User: The target is a 4-fold beta flower domain-containing protein from Campylobacterota.

Target sequence: MKLNFYDRNGTPYAYSEDGKTLYTFEGRPVAYIDVNDIYAFAGSHLGYFEEGSIWDHHGNMLLFTDMSRFGRGPLKPKRSLRSLKTLKTRKPLKKLKARRPIKPLKSRCWSASSPKEIFLGL

Starting nanobody, numbered sequentially: EVQLVESGGGLVQAGGSLRLFCAASGFTVSDYDVAWLRQAPGKRREWVALIYNNGVKTYADSVKDRFTISRDNAKNTVSLQMNSLKPEDTAIYFCARIEYDGPPLWGQGTQVTVSS

Co-folded model of the target and the binder:
């Protein structure tokens, strides 16, 4: 399953070609999807993948896809039409998953965190 | 021991230029993604520039076309050339090694002050 993940400005931030591994468009592997959960390769829980969107630990939307459910979360901007992908770097091995948090109720707000803060710790 | 040490900060007039350096020890800088971030008084730390280990560079919109991140593998350093400086660029600047398995490794920071 091919997915493009867009930020609150409609700019593509990450993609997946298999519906499992997330890469930045610069080729860095940053996370993986395990059913409805998003994990760092280090094993920390980063958020939830549900209804075509990534939700943070406060129930706020971090990223959305073209499969995102209408009427859920904040008002979504127009998506950019072009995404150029750089050659992927080698993904690390998955470490032991951390304990999954209790899932919050979904909000109509964007996450207070940026994708770089969540996925890169920036 | 793994360390990052920033240098090159100081006082500069608006419109001026400054070059920051991040010296890495205990690891090879070209094996990692390295970022510059900054923190102004009373504000959250914000990402400024990132150089990926494959050499691709990205910038925050607020500094695009004014700042240039570079890597010198022979000196094991990453640098940030800052041109057309504005008072709003005043901050402590940090370099960071991006980790796959935890928070970034940070340096101690270097102060940049841009006077009007």
């Amino acid at each position: 399953m091919k997915l493009n993940f867009y930020d609150r400005n409609g700019t593509p931030y990450a993609y997946s070609e298999d519906g499992k591994t997330l890469y930045t468009f610069e080729g860095r592997p940053v996370a993986y999807i395990d059913v409805n959960d998003i994990y760092a390769f280090a094993g920390s829980h980063l958020g939830y993948f549900e209804e075509g969107s990534i939700w943070d630990h406060h129930g706020n939307m971090l990223l959305f896809t073209d499969m995102s459910r209408f009427g859920r979360g904040p008002l979504k901007p127009k998506r950019s039409l072009r995404s150029l992908k750089t050659l992927k770097t080698r993904k690390p091995l998955k470490k032991l998953k951390a304990r999954r948090p209790i899932k919050p109720l979904k909000s109509r707000c964007w996450s207070a965190s940026s994708p770089k803060e969540i996925f890169l710790g920036l | 021991e793994v360390q990052l040490v920033e240098s090159g900060g100081g006082l500069v007039q608006a419109g001026g230029s400054l070059r920051l350096f991040c010296a890495a020890s205990g690891f090879t800088v070209s094996d990692y993604d390295v970022a510059w971030l900054r923190q102004a008084p009373g504000k959250r730390r914000e990402w400024v520039a990132l150089i990926y280990n494959n050499g691709v560079k990205t910038y925050a919109d607020s500094v695009k076309d004014r700042f240039t991140i570079s890597r010198d593998n022979a000196k094991n350093t990453v640098s940030l050339q800052m041109n057309s400086l504005k008072p709003e660029d005043t901050a402590i600047y940090f370099c960071a090694r991006i980790e796959y398995d935890g928070p970034p490794l940070w340096g101690q920071g270097t102060q940049v002050t841009v006077s009007s």

Model: Every structure and effect here is a computed prediction, with nothing measured in a lab.

User: Does D33R+Y52M+N54S undermine what the starting design does well against the target?

Model: Yes, severely, in the prediction. In the parent, Asp33 in CDR1 forms a salt bridge with the target's Arg28. In CDR2, Tyr52 packs against the target's Glu26 and Arg28, and both Tyr52 and Asn54 hydrogen-bond to Glu26. The variant has no reliable pose. Arginine facing arginine may repel, but these edits cannot be judged separately.

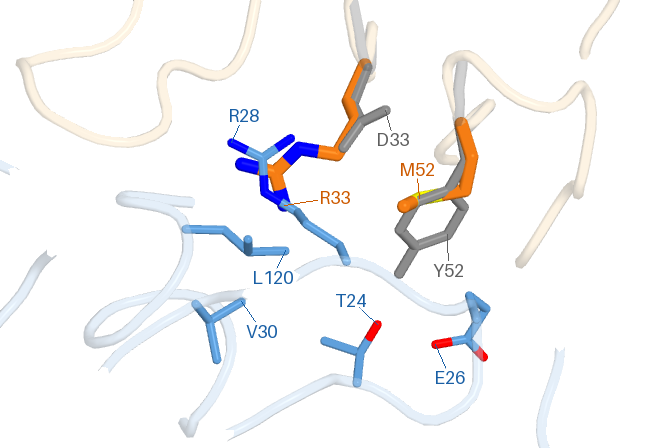
Y52M and D33R laid onto the parent's pose near Glu26 and Arg28, with old side chains gray, new ones orange and target residues blue. Each close-up shows one of several predicted models, with close polar atoms joined by dashes; the text counts only contacts that most of the models share.

User: Would D33W disrupt binding to the target?

Model: Yes, predicted binding is badly disrupted, and no dependable pose emerges. Tryptophan is bulky and uncharged, so it cannot replace Asp33's salt bridge to the target's Arg28, which is probably an anchor.

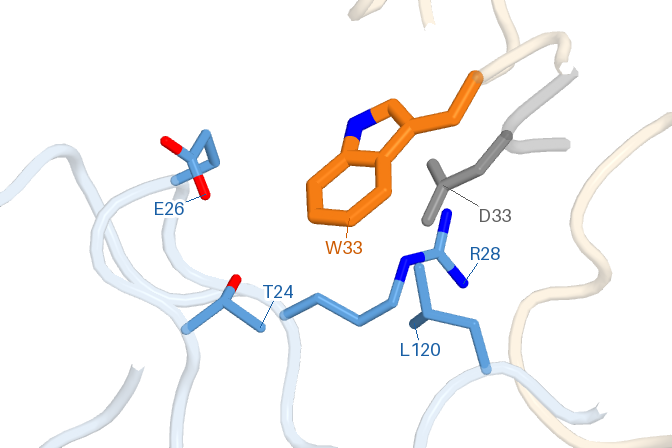
D33W beside the target's Glu26 and Arg28.

User: Would the Y52L variant be a stronger or a weaker candidate?

Model: Much weaker, it seems, as the model cannot place it with confidence. Leucine lacks both the hydroxyl that reaches the target's Glu26 and the flat ring that lies against Glu26 and Arg28. Being hydrophobic is apparently not enough here.

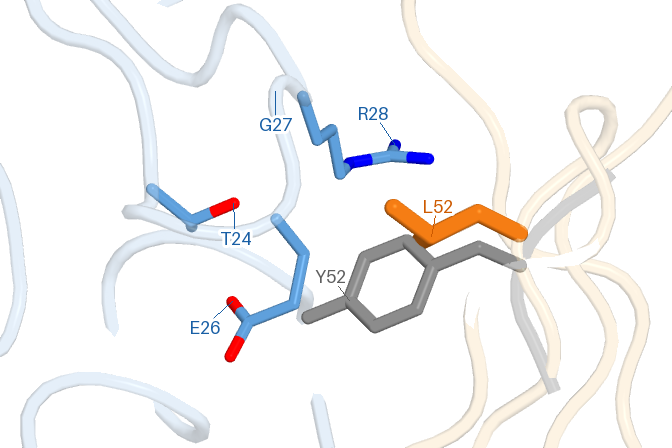
Y52L with the target's Glu26, Gly27 and Arg28.

User: Describe how the Y52R variant binds compared with the parent.

Model: It is predicted to bind far more weakly, with an uncertain pose. Arginine could in principle pair with the target's Glu26, but it gives up the tyrosine ring and may bring positive charge close to Arg28.

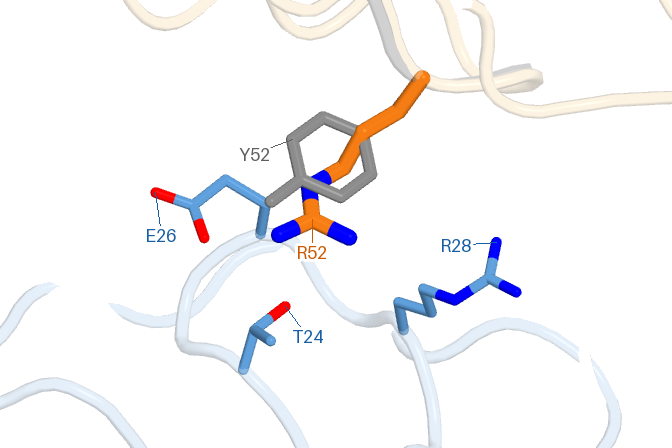
Y52R laid onto the parent's pose near the target's Glu26 and Arg28.

User: Does D101S undermine what the parent already does well?

Model: No, it is predicted to build on it, and this variant becomes the parent. Asp101 in CDR3 has a salt bridge with the target's Lys95. Serine trades that for a backbone hydrogen bond to Lys95 and packing against Pro92. The binder's Tyr100 now reaches the target's Val30 and Leu120, and its Asn53 hydrogen-bonds to Arg28, while Ala35, Asn54 and Val56 lose contacts. The smaller residue may let the loop settle in a way that is worth more than the charge pair.

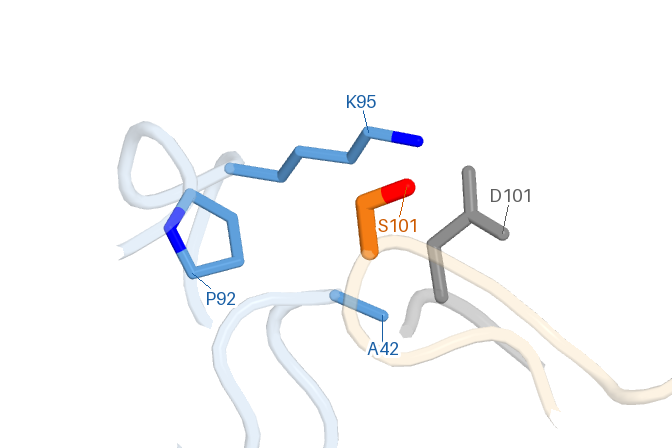
D101S with the target's Ala42, Pro92 and Lys95.

User: Would Y100S disrupt binding?

Model: Yes, heavily, according to the model. Tyr100 in CDR3 rests against the target's Arg28, Val30 and Leu120, whereas serine meets only Pro92. The contacts gained at the binder's Asn53 and Ser101 disappear, and the earlier ones at Ala35, Asn54 and Val56 return. The ring seems to hold the improved arrangement together.

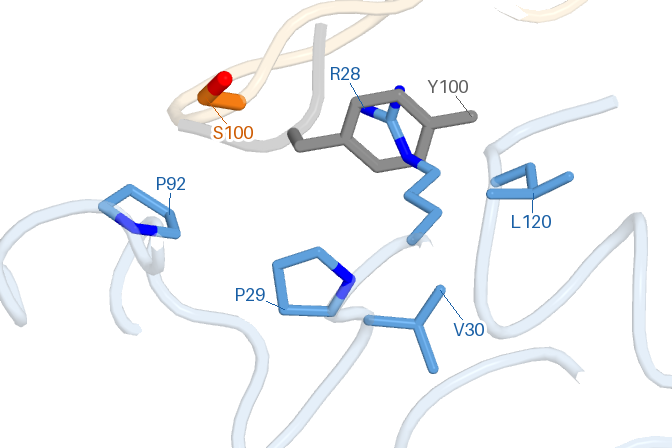
Y100S near the target's Arg28, Val30, Pro92 and Leu120.

User: Would L50M+Y100D+G102D make a stronger or a weaker candidate?

Model: A far weaker one, it appears, with no trustworthy pose. In the parent, Leu50 in CDR2 only grazes the target's Lys116 and Leu120, and Gly102 in CDR3 grazes Ala42 and Lys95. Losing the Tyr100 ring is a plausible cause, given Y100S, though the other edits may contribute.

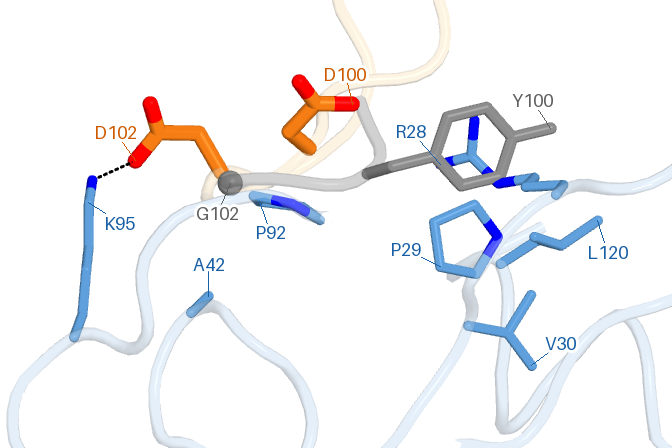
Y100D and G102D near the target's Arg28, Val30, Lys95 and Leu120.

User: Describe how N54T+T58D binds compared with the parent.

Model: It is expected to bind more tightly, and both edits are carried forward. Thr58 in CDR2 hardly reaches the target's Lys116, but aspartate forms a salt bridge with it, and the binder's Leu50 now packs against the same lysine. Position 54 goes from brushing the target's Thr86 to having no steady contact. The charge pair is the likelier explanation, although neither edit is tested alone.

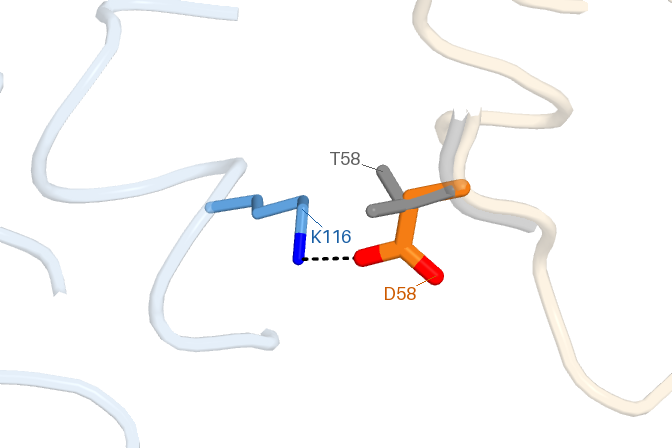
T58D with the target's Lys116.

User: Does D31S+V56I+E99D undermine the parent's hold on the target?

Model: No, the prediction improves, and all three edits join the parent. These positions, one in each CDR, have no steady contact with the target before or after, so the contacts do not explain the gain.

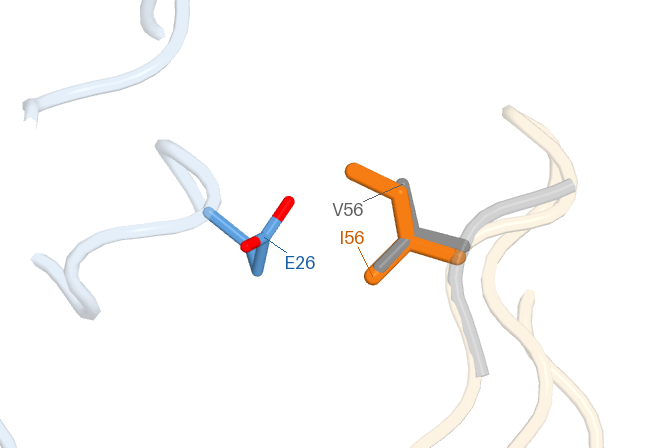
V56I near the target's Glu26.

User: Would D33S+N53K+I56F disrupt binding?

Model: Yes, modelled binding falls sharply. The target's Arg28 loses both its salt bridge from Asp33 and its hydrogen bond from Asn53. Ser33 scarcely reaches it, and Lys53 presses a like charge against it. Phe56 gains packing on the target's Glu26, but the combination probably costs too much around the arginine.

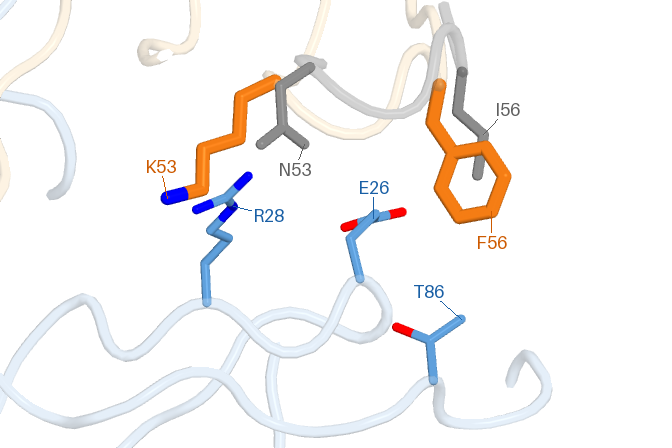
N53K and I56F with the target's Glu26, Arg28 and Thr86.

User: Is K57T+D99E+Y100F a stronger or a weaker candidate?

Model: Much weaker, it seems. Position 57 in CDR2 stays clear of the target, and Glu99 just brushes Arg28. Phe100 still packs against the target's Arg28 but meets Pro92 in place of Val30 and Leu120. The binder also loses hydrogen bonds from Trp47 to the target's Glu117 and from Asn53 to Arg28, despite new packing elsewhere. The tyrosine hydroxyl may matter, but D99E also reverses part of an earlier gain, so the cause is unresolved.

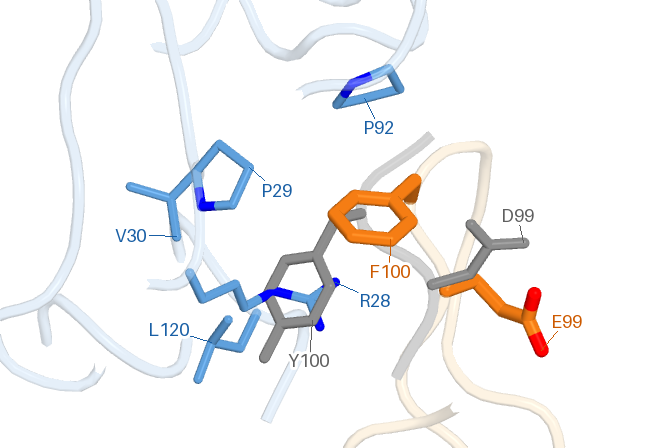
Y100F and D99E near the target's Arg28, Val30, Pro92 and Leu120.

User: Describe how the I56L variant binds compared with the parent.

Model: It is predicted to bind about as well, so the parent keeps Ile56. Leucine packs against the target's Glu26, where isoleucine has no steady contact. An extra contact at this position evidently need not bring a benefit.

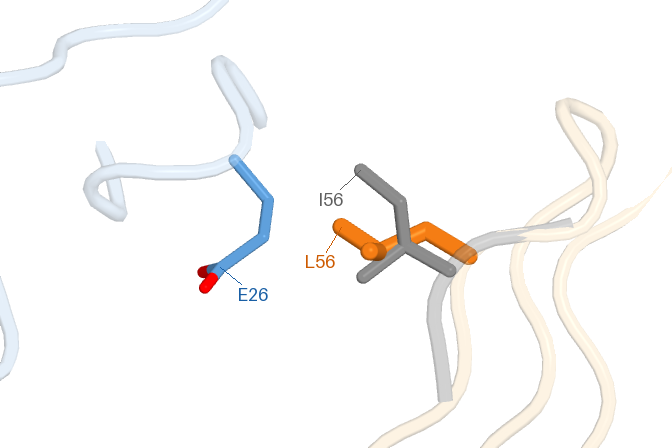
I56L beside the target's Glu26.

User: Does Y100P undermine what the parent does well?

Model: Yes, the predicted loss is large. Proline gives up tyrosine's packing against the target's Arg28, Val30 and Leu120, and only skims Phe41, Ala42 and Pro92. It is probably too short to span that patch, and it may also constrain the CDR3 backbone.

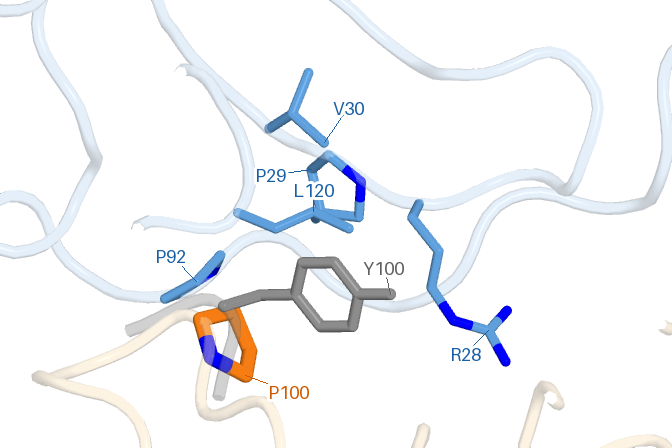
Y100P near the target's Arg28, Val30, Pro92 and Leu120.

User: Would Y100K disrupt binding?

Model: Yes, it is expected to weaken greatly. Lysine has length, but it loses the ring's packing and puts a positive charge near the target's Arg28, which likely repels it. The neighboring Ser101 also comes away from the target's Pro92.

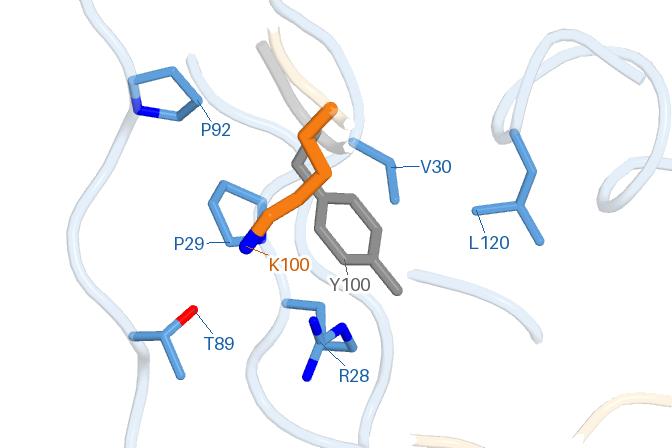
Y100K with the target's Arg28, Val30, Pro92 and Leu120.

User: Would A35I+N53Q+Y100W be a stronger or a weaker candidate?

Model: Far weaker, the model suggests. Trp100 keeps tyrosine's contacts with the target's Arg28, Val30 and Leu120, but Gln53 loses the hydrogen bond to Arg28. Position 35 in CDR1 shifts from lightly touching the target's Leu122 to lightly touching Leu120. The binder's Ile98 and Pro104 lose their packing at the target's C-terminal end, and its Glu46 nears the like-charged Glu117. Added bulk may displace the binder, though no single edit can be blamed.

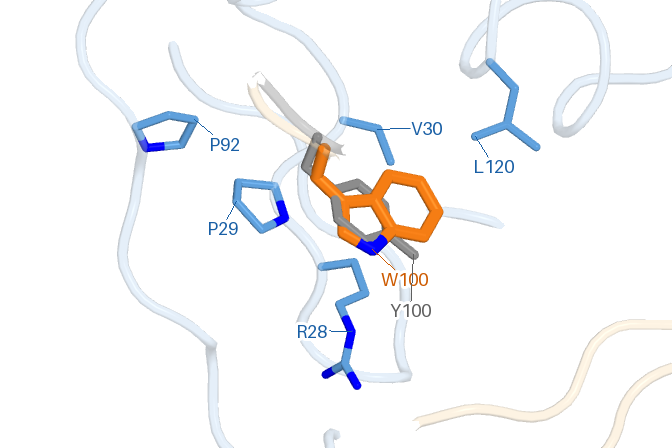
Y100W with the target's Arg28, Val30 and Leu120.

User: Describe how I56L+S101V binds compared with the parent.

Model: It binds much more weakly in the prediction. Leu56 only brushes the target's Glu26. Val101 still packs against Pro92 but loses the backbone hydrogen bond to Lys95, and the binder's Leu50 leaves the target's Lys116. Since I56L alone changes little, S101V is the likely cause, perhaps because a branched side chain alters how the loop sits.

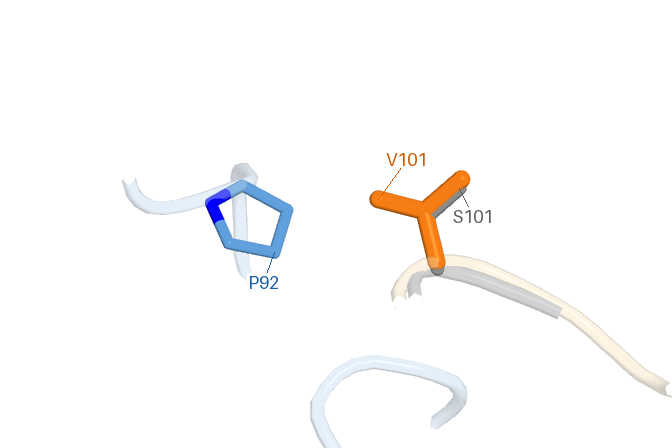
S101V beside the target's Pro92.

User: Does Y52D undermine what the parent does well?

Model: Yes, computed binding drops steeply. In this parent Tyr52 packs against the target's Glu26 and Arg28, while aspartate makes only glancing contact with Arg28 and forms no salt bridge. The binder's Leu50 also loses its packing on the target's Lys116. Besides lacking the ring, aspartate may be repelled by Glu26.

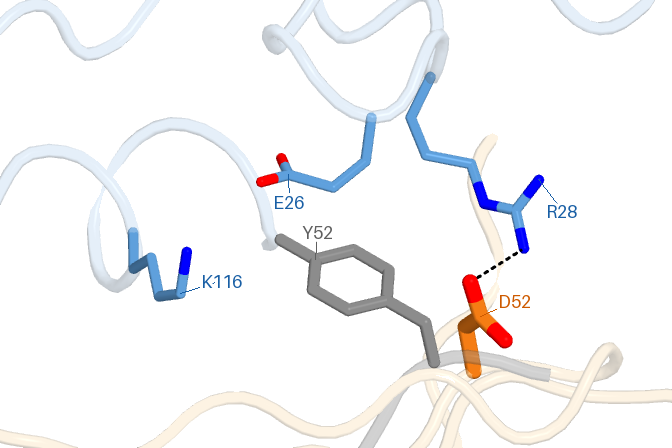
Y52D with the target's Glu26, Arg28 and Lys116.

User: Would Y52S disrupt binding?

Model: Yes, it is predicted to weaken, though less than with aspartate. Serine likewise hardly reaches the target's Arg28, and the binder's Leu50 again comes off Lys116. The similar contacts suggest that losing the ring is costly in itself and that aspartate's charge adds a further penalty.

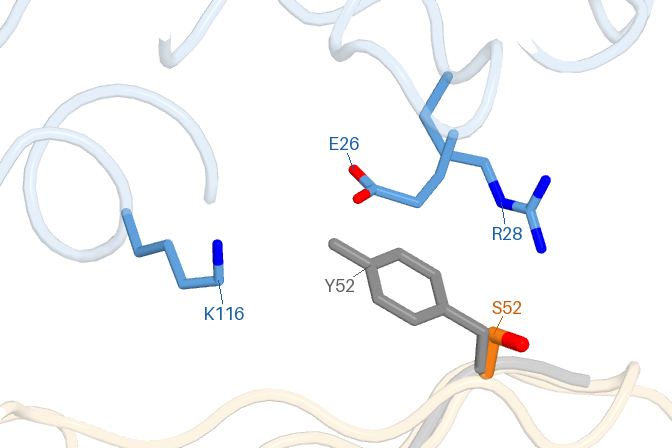
Y52S with the target's Glu26, Arg28 and Lys116.

User: Would L50Y+Y52F+S101L be a stronger or a weaker candidate?

Model: Much weaker, it seems, and the contacts do not explain it well. Tyr50 keeps the packing on the target's Lys116 and adds Leu120, Phe52 still lies against Glu26 and Arg28, and Leu101 retains serine's contacts with Pro92 and Lys95. The binder's Trp47 and Asp61 even gain hydrogen bonds to the target's Ser114 and Asn9, while Pro104 loses its packing on Gly121.

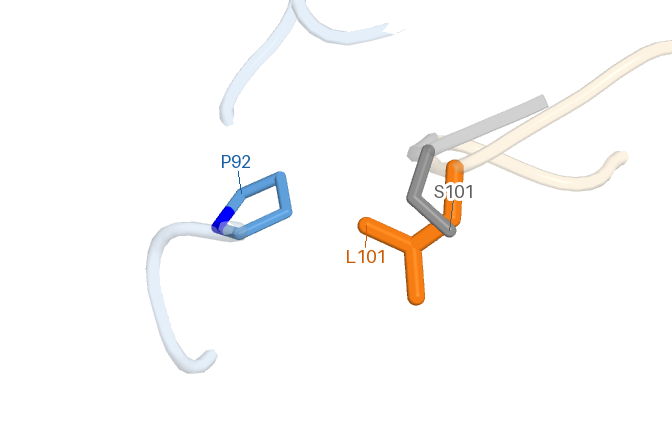
S101L beside the target's Pro92.

User: Which design is best overall?

Model: The one carrying D31S+N54T+V56I+T58D+E99D+D101S. Its predicted binding is far better than the starting design's, and its interface is modelled with confidence.

Final sequence: EVQLVESGGGLVQAGGSLRLFCAASGFTVSSYDVAWLRQAPGKRREWVALIYNTGIKDYADSVKDRFTISRDNAKNTVSLQMNSLKPEDTAIYFCARIDYSGPPLWGQGTQVTVSS

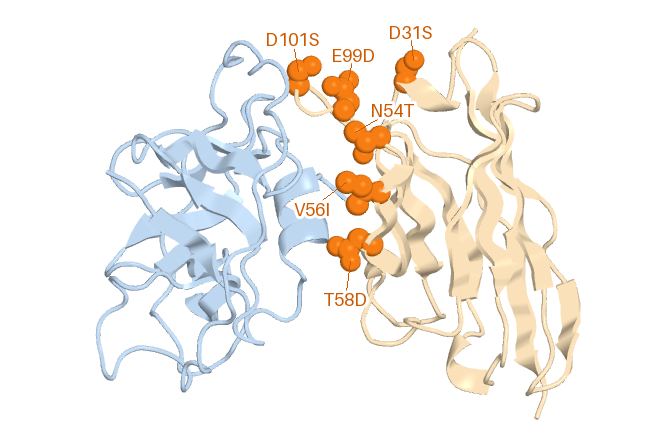
The whole final complex, with the target pale blue, the binder pale orange and the side chains that differ from the start as orange spheres.

User: What does this target want from a binder?

Model: The predictions favor surrounding the target's Arg28 with an acid at binder position 33, a hydrogen-bonding asparagine at 53, and tyrosines at 52 and 100. Tyr52 also covers the target's Glu26, and Tyr100 covers Val30 and Leu120. Small serine suits 101, where it meets the target's Pro92 and Lys95.

At the target's Lys116, the favored design offers an acid at 58 and packing from Leu50 and Trp47, which also makes a backbone hydrogen bond to Glu117. The target's C-terminal Leu120, Gly121 and Leu122 are met by the binder's nonpolar Leu37, Ile98, Pro104 and Trp106, although those four positions are never varied.

The predictions argue against positive charge near the target's Arg28, against removing the acid at 33 or the rings at 52 and 100, and probably against larger hydrophobic residues at 101. Other aromatics at 52 and 100 appear only in combinations, all predicted to bind far more weakly, so tyrosine remains the best-supported choice at both.